Antibody substitutions at the FZ domain of Frizzled and smoothened-like protein Q

The starting design is an antibody Fv that sits against a mostly helical face of the FZ domain of Frizzled and smoothened-like protein Q from Dictyostelium discoideum. All structures here are computed, and each effect on binding is a judgment from a structure prediction model's rating of the interface, not a measurement.

Target: KLGGSCELIDSNSPCFSKLNYTNFYLQPGDSITQLNKNVSDIIRMLEFTTPECKPNAINIMCLKSYPKCETYNETLSNNTNIIFNLPSLPCNSICLKAETPCKIFIDNFIKDLSCNSNFSNGAPMFPINST

Starting design: VH: QVQLVQSGAEVKKPGASVKVSCKASGYTSTDDLIHWVRQAPGQGLEWVGWIWFGAGFTFYAQKFRGRVTMTRDTSISTAYMELSRLRSDDTAVYYCARTEMDRGRGGGRLDPWGRGTLVTVSS VL: QAVLTQPPSVSGAPGQRVTISCTGSSSNIVAGLYVHWYQQLPGTAPKLLIYENNERPSGVPDRFSGSKSGTSASLAITGLQAEDEADYYCQSPTEDRFDLVFGGGTQLTVL

Modelled complex:
């Protein structure tokens, strides 16, 4: 078993019908049930935020938590095909729409969220040229 | 009805820590916020922070950030507030109080209240 | 930081009407947020008296009423009785809606 899986966004997800795609990338070893619960709890806290924060925070939370799943088929030098899945990361511009109006929420509940942050391998968490 | 039962009085020296408990008896909802509010002798009410009993999220008043920690144990329906690096002006009665989180209105009203826990900080 | 201002004391004779004001900055009361009131009898924990500006919990007599206008809220007590002698606090969330703030409290004396 290599890489993550493409899973359906179903009615148990708090982001159900909020995204323009139906399948998301699930990291290996992660639980859909736990993901749905964590995101649901965060979105419930957003009911207490300002009208300027809430829609932008929901948008970036859903895109970050349920990234679109992209499937690739690559042929190796020995003519063996491998099939693997990768997440499509949300754009930096979408993250920035939440950063200022949601500063109090981010500072207190999403302490690792910074629109210019990188993963440990140096790749940006919110790429600028994503579409 | 929900009743909040708090731990007993504490006497502490400056620099120590104190941990106060607040047990909910009767129906307990995972949607409840448990607030902590203190009152120094002869003074008014001062909000310390809250913990969302279900998810464990916390929010602290700026004055207490870095010194207060709120936790809970859902298996025994108990919330805790720990205040560290105590000083004499932390002497107060510490109340817990509940807000129902949901209902589309956010928090705000505090009902019921515990009876309070006196914490005395003296050398 | 957000502030709710109450008079430090008010007084009235039995049977009279008194009011207690609660005035906020534009950052807390006018942000469409509810004001709640608490009664604290001597030596006891506070008790919810009025919630959501003007609602009474079960068991609170109708001689207690609340109102809110602009940046101010008011608690009114009619038919004043000796047992009403207590401290009264207003409370609301702040503009960011995660913090709570209390007024400084008002000591009611029944003459």
């Amino acid at each position: 078993k290599l890489g993550g899986s493409c899973e359906l966004i179903d009615s148990n997800s708090p982001c159900f019908s909020k995204l323009n795609y139906t399948n998301f990338y699930l990291q290996p070893g992660d639980s859909i049930t736990q993901l749905n619960k964590n995101v649901s709890d965060i979105i419930r806290m957003l009911e207490f935020t300002t009208p300027e924060c809430k829609p932008n925070a929901i948008n970036i939370m859903c895109l970050k938590s349920y990234p679109k799943c992209e499937t690739y088929n690559e042929t190796l030098s020995n003519n063996t095909n491998i099939i693997f899945n990768l997440p499509s990361l949300p754009c930096n511009s979408i993250c920035l729409k939440a950063e200022t109006p949601c500063k109090i929420f981010i500072d207190n509940f999403i302490k690792d969220l910074s629109c210019n942050s990188n993963f440990s391998n140096g790749a940006p968490m919110f790429p600028i040229n994503s579409t | 009805q929900v009743q909040l039962v708090q731990s007993g009085a504490e006497v502490k020296k400056p620099g120590a820590s104190v941990k106060v408990s607040c047990k909910a008896s009767g129906y307990t909802s995972t949607d409840d916020l448990i607030h902590w509010v203190r009152q120094a002798p002869g003074q008014g009410l001062e909000w310390v922070g809250w913990i969302w009993f279900g998810a464990g999220f916390t929010f602290y008043a700026q004055k207490f950030r870095g010194r207060v920690t709120m936790t809970r144990d859902t298996s025994i329906s108990t919330a805790y507030m720990e205040l560290s690096r105590l000083r004499s002006d932390d002497t107060a009665v510490y109340y817990c109080a509940r807000t129902e989180m949901d209902r589309g209105r956010g928090g705000g009203r505090l009902d019921p209240w515990g009876r309070g826990t006196l914490v005395t900080v003296s050398s | 930081q957000a502030v709710l201002t109450q008079p430090p004391s008010v007084s009235g004779a039995p049977g009279q009407r008194v009011t207690i004001s609660c005035t906020g900055s534009s950052s807390n009361i006018v942000a469409g947020l509810y004001v709640h009131w608490y009664q604290q009898l001597p030596g006891t924990a506070p008790k919810l008296l009025i919630y959501e500006n003007n609602e009474r919990p079960s068991g609170v007599p109708d001689r207690f009423s609340g109102s809110k206008s602009g940046t101010s809220a008011s608690l009114a007590i009619t038919g004043l009785q000796a047992e009403d002698e207590a401290d009264y606090y207003c409370q609301s969330p702040t503009e960011d809606r995660f913090d709570l703030v209390f007024g400084g409290g008002t000591q009611l004396t029944v003459l």

Numbering runs sequentially along each chain. In CDR-H2, heavy Trp50, Trp52, Phe57 and Phe59 together cover target Asp41, Arg44, Met45, Ile104, Asn108 and Phe109. Light Phe98 of CDR-L3 lies in a largely hydrophobic patch that includes target Phe48, which heavy Met101 of CDR-H3 also reaches. Heavy Asp31 forms a salt bridge with target Arg44. Each step is made on the reference, the best design so far.

What happens with heavy D32Y/G54R/D102T and light A31R? Of the old residues, only heavy Asp102 meets the target, grazing Arg44. The variant scores about level with the reference and is not kept. Heavy Arg54 forms a salt bridge with target Asp41 but lies near the positive Lys37 and Arg44, so attraction and repulsion may offset each other.

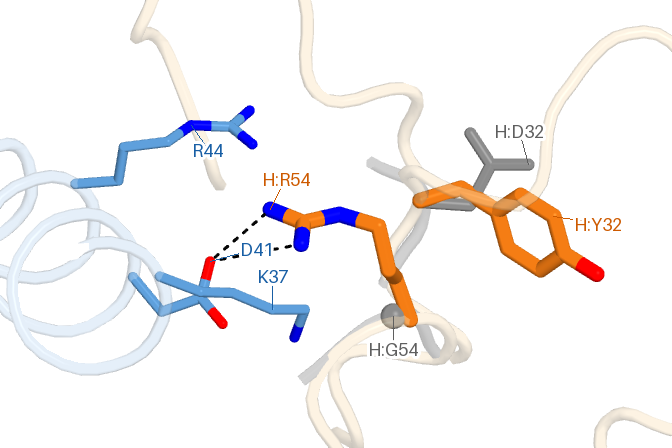
Heavy G54R and D32Y with target Lys37, Asp41 and Arg44, showing old side chains in gray, new ones in orange and target residues in blue. The close-ups each come from a single predicted structure, whose polar contacts are dashed; a bond that most other predictions lack is treated as absent in the text.

What does light F98W do on its own? Light Phe98 nestles among target Met45, Phe48, Thr49, Phe105 and Phe109. The substitution is predicted to destabilize the complex and is dropped. The variant cannot be placed reliably, so its contacts are unknown, but the larger double ring probably does not fit this patch.

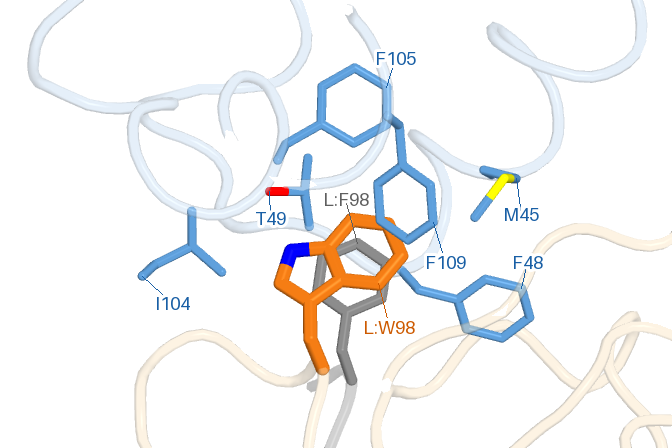
Light F98W with target Met45, Phe48, Thr49, Ile104, Phe105 and Phe109.

How do heavy D31Q/M101V/R105M and light F98I fare? Heavy Asp31 pairs with target Arg44, heavy Met101 touches target Arg44, Met45 and Phe48, heavy Arg105 has no lasting contact, and light Phe98 fills the hydrophobic patch. The calculation disfavors the set, and the reference stands. No dependable pose emerges. The lost charge or the smaller branched side chains could each be responsible.

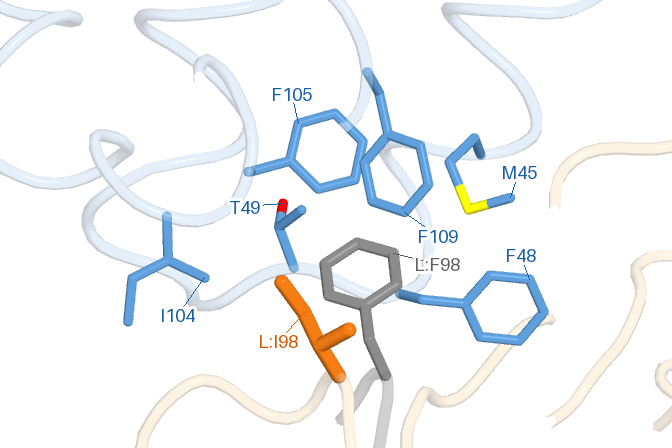
Light F98I with target Met45, Phe48, Thr49, Ile104, Phe105 and Phe109.

What about heavy W52I with light R97V/F98L? Heavy Trp52 lies across target Asp41, Arg44 and Met45, while light Arg97 and Phe98 share target Phe48. This variant scores far below the reference and is discarded. Its placement is uncertain. Removing two central aromatic rings plausibly costs too much packing, though no substitution is isolated.

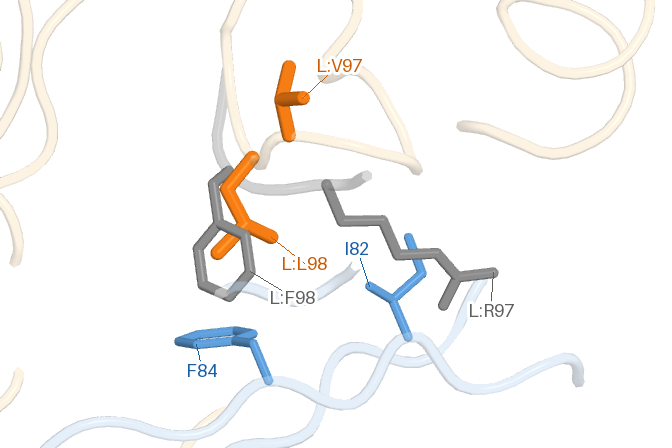
Light F98L and R97V with target Ile82 and Phe84, the old binder overlaid on the new pose.

What follows from light D96N? Light Asp96 rests against target Ile104. The calculation sees little difference, so the reference stays. Light Asn96 keeps the contact, suggesting that it depends on shape more than on the negative charge.

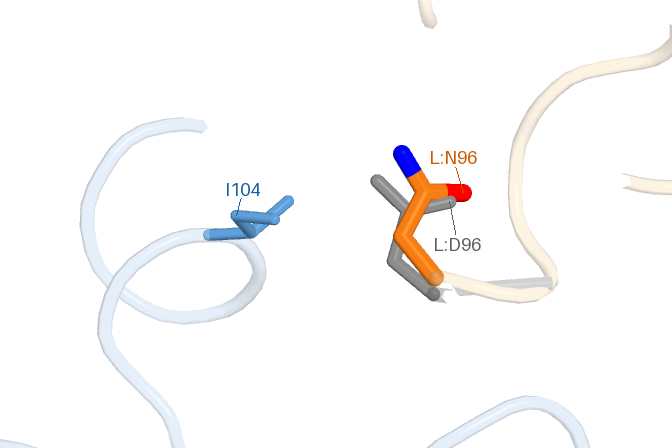
Light D96N with target Ile104.

How does the design respond to heavy W52D/G54R/G104S and light D99S? Only heavy Trp52 has steady contacts beforehand, with target Asp41, Arg44 and Met45. The variant is far superior by the score and becomes the reference. Heavy Asp52 forms a salt bridge with target Arg44 and still touches Met45. Heavy Arg54 pairs with target Asp41, hydrogen bonds to Ser40 and lies against Arg44 despite their like charges. Heavy Ser104 brushes target Glu47, light Ser99 stays clear, and heavy Leu33 gains contact with target Phe48. The new acid and base may work together to complement the target's Arg44 and Asp41, since G54R brought no net gain in its earlier combination, but the credit belongs to the whole set.

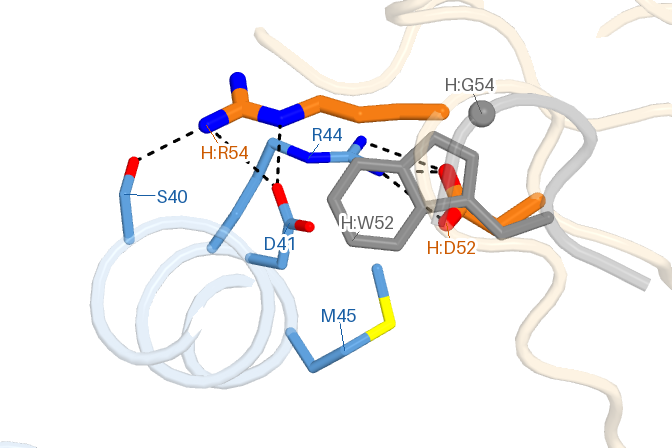
Heavy W52D and G54R with target Ser40, Asp41, Arg44 and Met45.

What is the effect of light P57A? Light Pro57, in CDR-L2, has no steady contact with the target. The score is essentially unchanged, and proline is retained. Alanine makes no contact either, which likely explains the indifference.

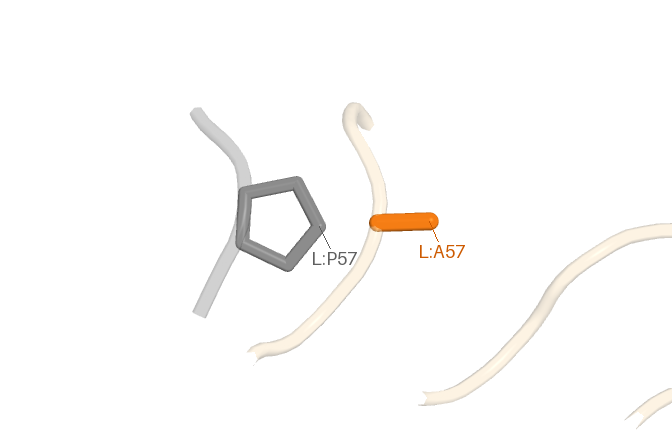
Light P57A, with no target residue near enough to draw.

What comes of heavy D52W/R54L with light F98Y? Heavy Asp52 and Arg54 hold the salt bridges to target Arg44 and Asp41, and light Phe98 occupies the hydrophobic patch. The variant roughly ties with the reference and is not adopted. Heavy Trp52 regains its original contacts, while heavy Leu54 makes none. Light Tyr98 keeps most of the ring's packing and adds a hydrogen bond to the backbone of target Met45. These gains may balance the lost salt bridges.

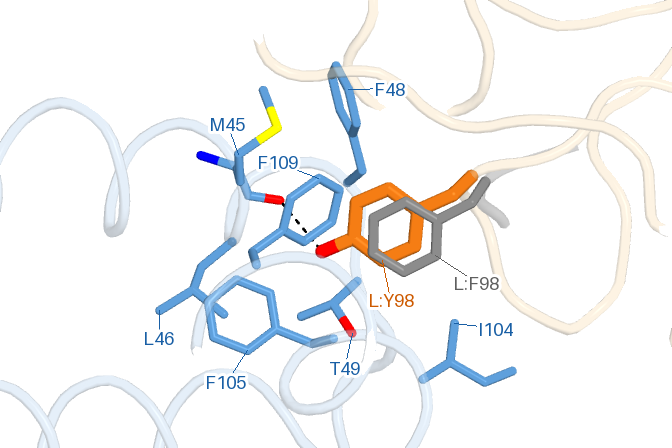
Light F98Y with target Met45, Leu46, Phe48, Thr49, Ile104, Phe105 and Phe109.

Where do heavy T30D/D31W/D52G and light R97Y lead? Heavy Thr30 is off the interface, heavy Asp31 grazes target Arg44, heavy Asp52 pairs with that arginine, and light Arg97 touches target Phe48 and Thr50. The step is predicted to destabilize the complex greatly and is rejected. There is no trustworthy pose to inspect. One possible cause is that glycine at heavy 52 offers neither the charge of aspartate nor the surface of tryptophan.

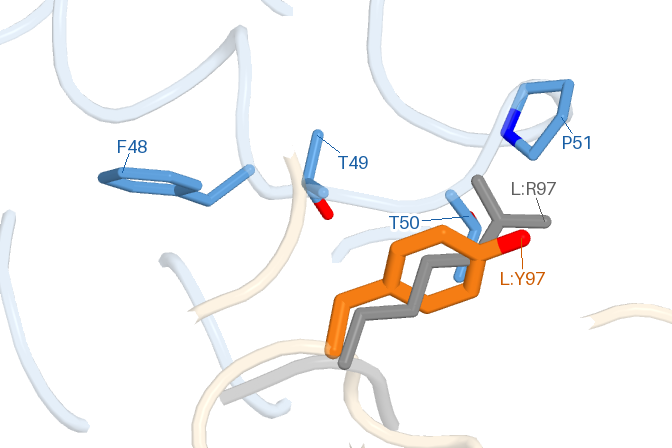
Light R97Y with target Phe48, Thr49, Thr50 and Pro51.

What happens with heavy T30D/A55R and light F98R? Heavy Thr30 has no partner, heavy Ala55 sits against target Asp41, and light Phe98 contacts target Phe48, Thr49, Ile104, Phe105 and Phe109. The calculation strongly disfavors the combination, leaving the reference in place. The binding mode is unresolved, but putting a charged arginine in the hydrophobic patch is a likely cost.

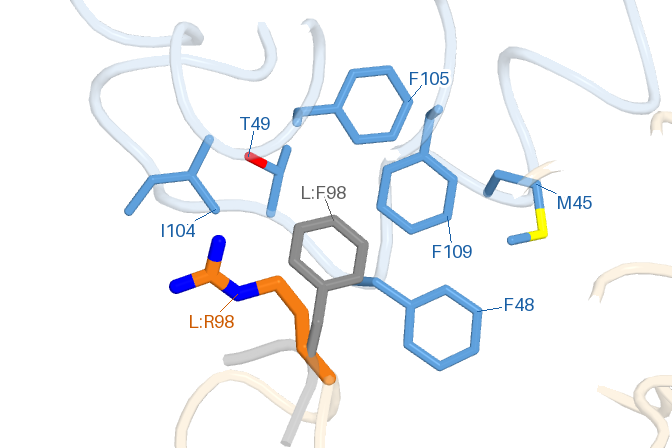
Light F98R with target Met45, Phe48, Thr49, Ile104, Phe105 and Phe109.

How do heavy R54Y and light D96N/R97G/S99D compare? Heavy Arg54 engages target Ser40, Asp41 and Arg44. Light Asp96 touches target Ile104, light Arg97 touches target Phe48 and Thr50, and light Ser99 is free. The variant is inferior by the score and is set aside. Heavy Tyr54 leans on target Asp41 and Arg44 without the polar bonds, light Gly97 only skims target Phe48, and light Phe98 loses target Thr49. These losses probably outweigh a new salt bridge between heavy Arg105 and target Glu47.

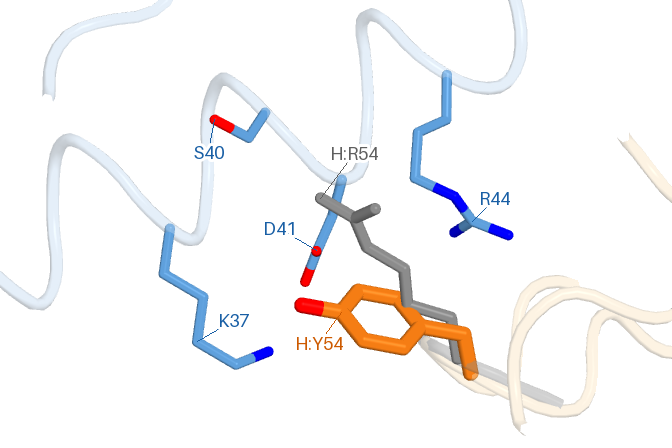
Heavy R54Y with target Lys37, Ser40, Asp41 and Arg44.

What about heavy D31E/D52Y/F57Y with light R97L? Heavy Asp31 and Asp52 face target Arg44, heavy Phe57 covers target Asp41, Ile42, Met45 and Phe109, and light Arg97 meets target Phe48 and Thr50. The result scores far below the reference and is not carried forward. With no reliable placement, the cause is unclear. The lost salt bridge at heavy 52 and a hydroxyl added to the mostly nonpolar surroundings of heavy 57 are both candidates.

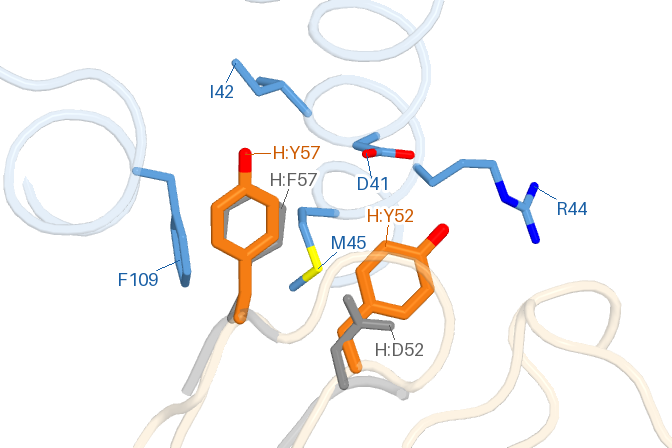
Heavy F57Y and D52Y with target Asp41, Ile42, Arg44, Met45 and Phe109.

What do heavy L33T/A55E/F57M and light D96R bring? Heavy Leu33 touches target Phe48, heavy Ala55 touches target Asp41, heavy Phe57 spans target Asp41, Ile42, Met45 and Phe109, and light Asp96 meets target Ile104. The set is slightly disfavored by the calculation, so the reference holds. The antibody shifts, with heavy Glu55 against target Lys37 and light Arg96 hydrogen bonded to target Asn108. Heavy Met57 keeps only target Asp41 and Met45, heavy Trp50 trades target Met45 and Phe109 for Arg44, and heavy Asp52 approaches the like-charged target Asp41. The new contacts seem to make up for much of the lost hydrophobic packing.

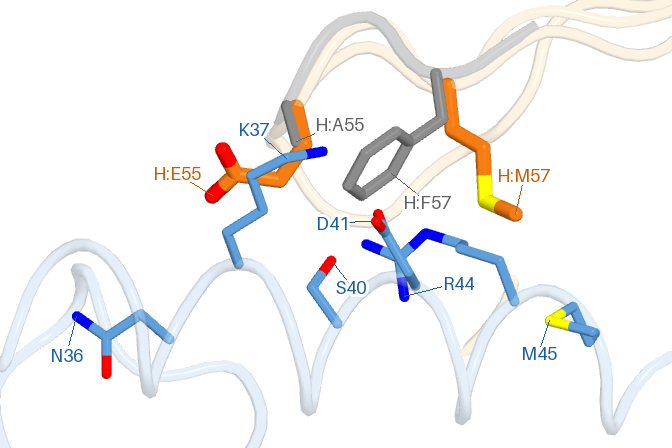
Heavy F57M and A55E with target Asn36, Lys37, Ser40, Asp41, Arg44 and Met45, the old binder overlaid on the new pose.

What is the effect of heavy G107L? Heavy Gly107, in CDR-H3, has no steady contact with the target. The substitution is predicted to stabilize the complex and joins the reference. Heavy Leu107 settles against target Phe48. Because nothing else is substituted, the gain belongs to this leucine, most likely through added nonpolar cover for the ring.

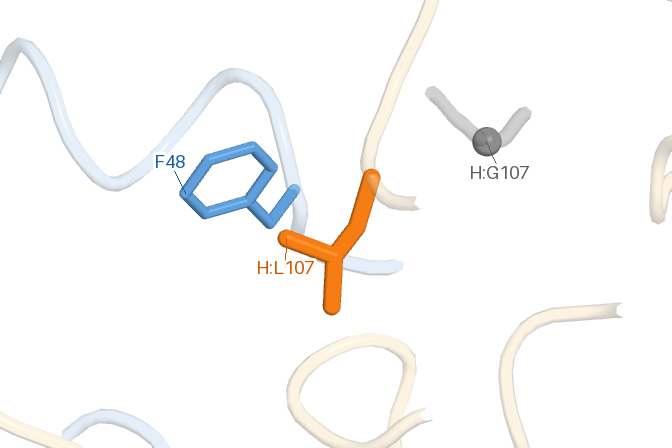
Heavy G107L with target Phe48.

What does heavy R54K do? Heavy Arg54 bonds to target Ser40 and Asp41 and lies along Arg44. The two versions score about the same, and arginine stays. Heavy Lys54 still rests on target Arg44 but makes neither polar bond, which suggests that those bonds contribute little net benefit here.

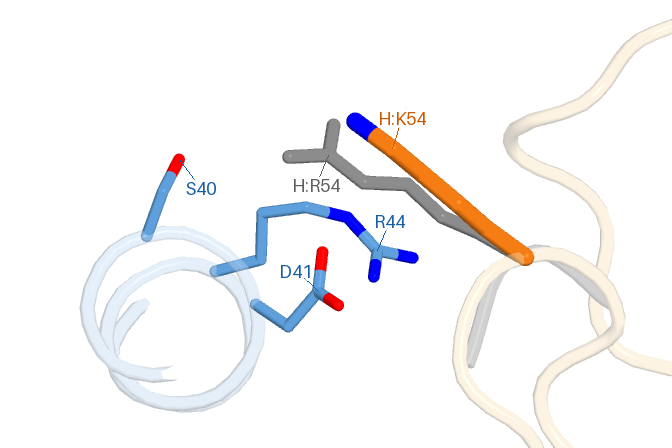
Heavy R54K with target Ser40, Asp41 and Arg44.

How do heavy D52W/R103Y and light R97L fare? Heavy Asp52 pairs with target Arg44 and touches Met45, heavy Arg103 has no steady partner, and light Arg97 contacts target Phe48 and Thr50. The variant scores above the reference and replaces it. Heavy Trp52 again covers target Asp41, Arg44 and Met45, light Leu97 lies against target Thr49 and Thr50, and heavy Tyr103 stays clear. Heavy Asp102 now forms a salt bridge with target Arg44, light Phe98 exchanges target Ile104 for Met45, and heavy Leu33 leaves target Phe48. The design may benefit from regaining aromatic packing while keeping target Arg44 paired, though the three substitutions cannot be separated.

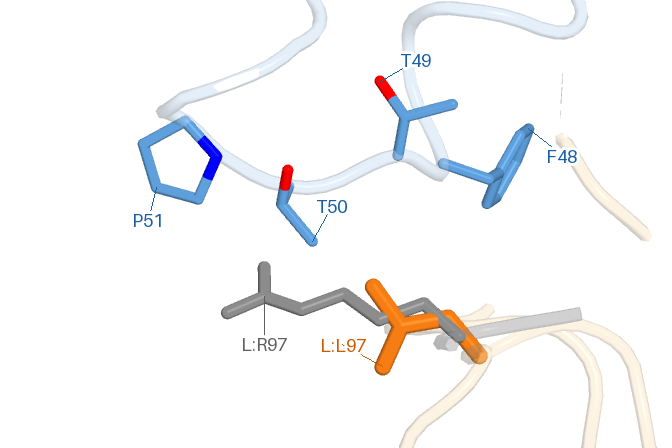
Light R97L with target Phe48, Thr49, Thr50 and Pro51.

The best design overall carries heavy G54R/R103Y/G104S/G107L and light R97L/D99S, with heavy Trp52 restored. It scores far above the start, and its interface is predicted with confidence.

Final design: VH: QVQLVQSGAEVKKPGASVKVSCKASGYTSTDDLIHWVRQAPGQGLEWVGWIWFRAGFTFYAQKFRGRVTMTRDTSISTAYMELSRLRSDDTAVYYCARTEMDYSRGLGRLDPWGRGTLVTVSS VL: QAVLTQPPSVSGAPGQRVTISCTGSSSNIVAGLYVHWYQQLPGTAPKLLIYENNERPSGVPDRFSGSKSGTSASLAITGLQAEDEADYYCQSPTEDLFSLVFGGGTQLTVL

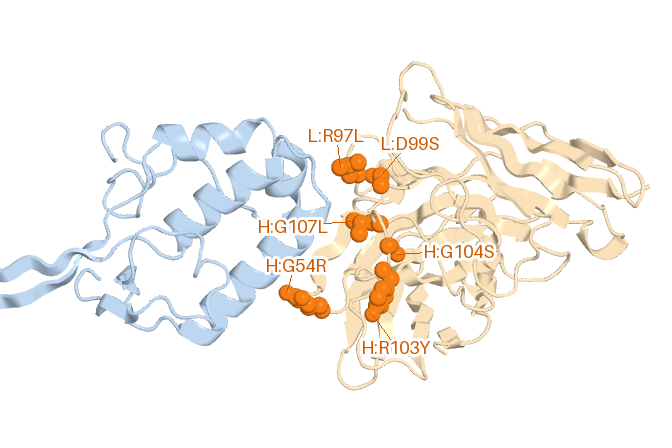
The whole final complex, with the target in pale blue, the binder in pale orange and side chains that differ from the start as orange spheres.

What does this target want from a binder? The predictions favor aromatic cover for target Met45, Phe48, Phe105 and Phe109, supplied by light Phe98 and heavy Trp50, Phe57 and Phe59. Light 98 appears to need a single aromatic ring, with tyrosine tolerated in one combination. Leucine at heavy 107, against target Phe48, is the only gain traced to one substitution.

Around target Asp41 and Arg44, the predictions favor tryptophan or aspartate at heavy 52, arginine or lysine at heavy 54, and an acidic partner for Arg44 at heavy 31, 52 or 102. The positive charge at heavy 54 is not essential in every combination. Light 96 accepts aspartate or asparagine, and light 97 can carry arginine or leucine beside the target's loop threonines.

The predictions argue most directly against tryptophan at light 98. Aliphatic or charged residues there, isoleucine, glycine or tyrosine at heavy 52, and replacements for heavy Ala55 or Phe57 also appear only in disfavored designs, but always alongside other substitutions, so those warnings are less certain.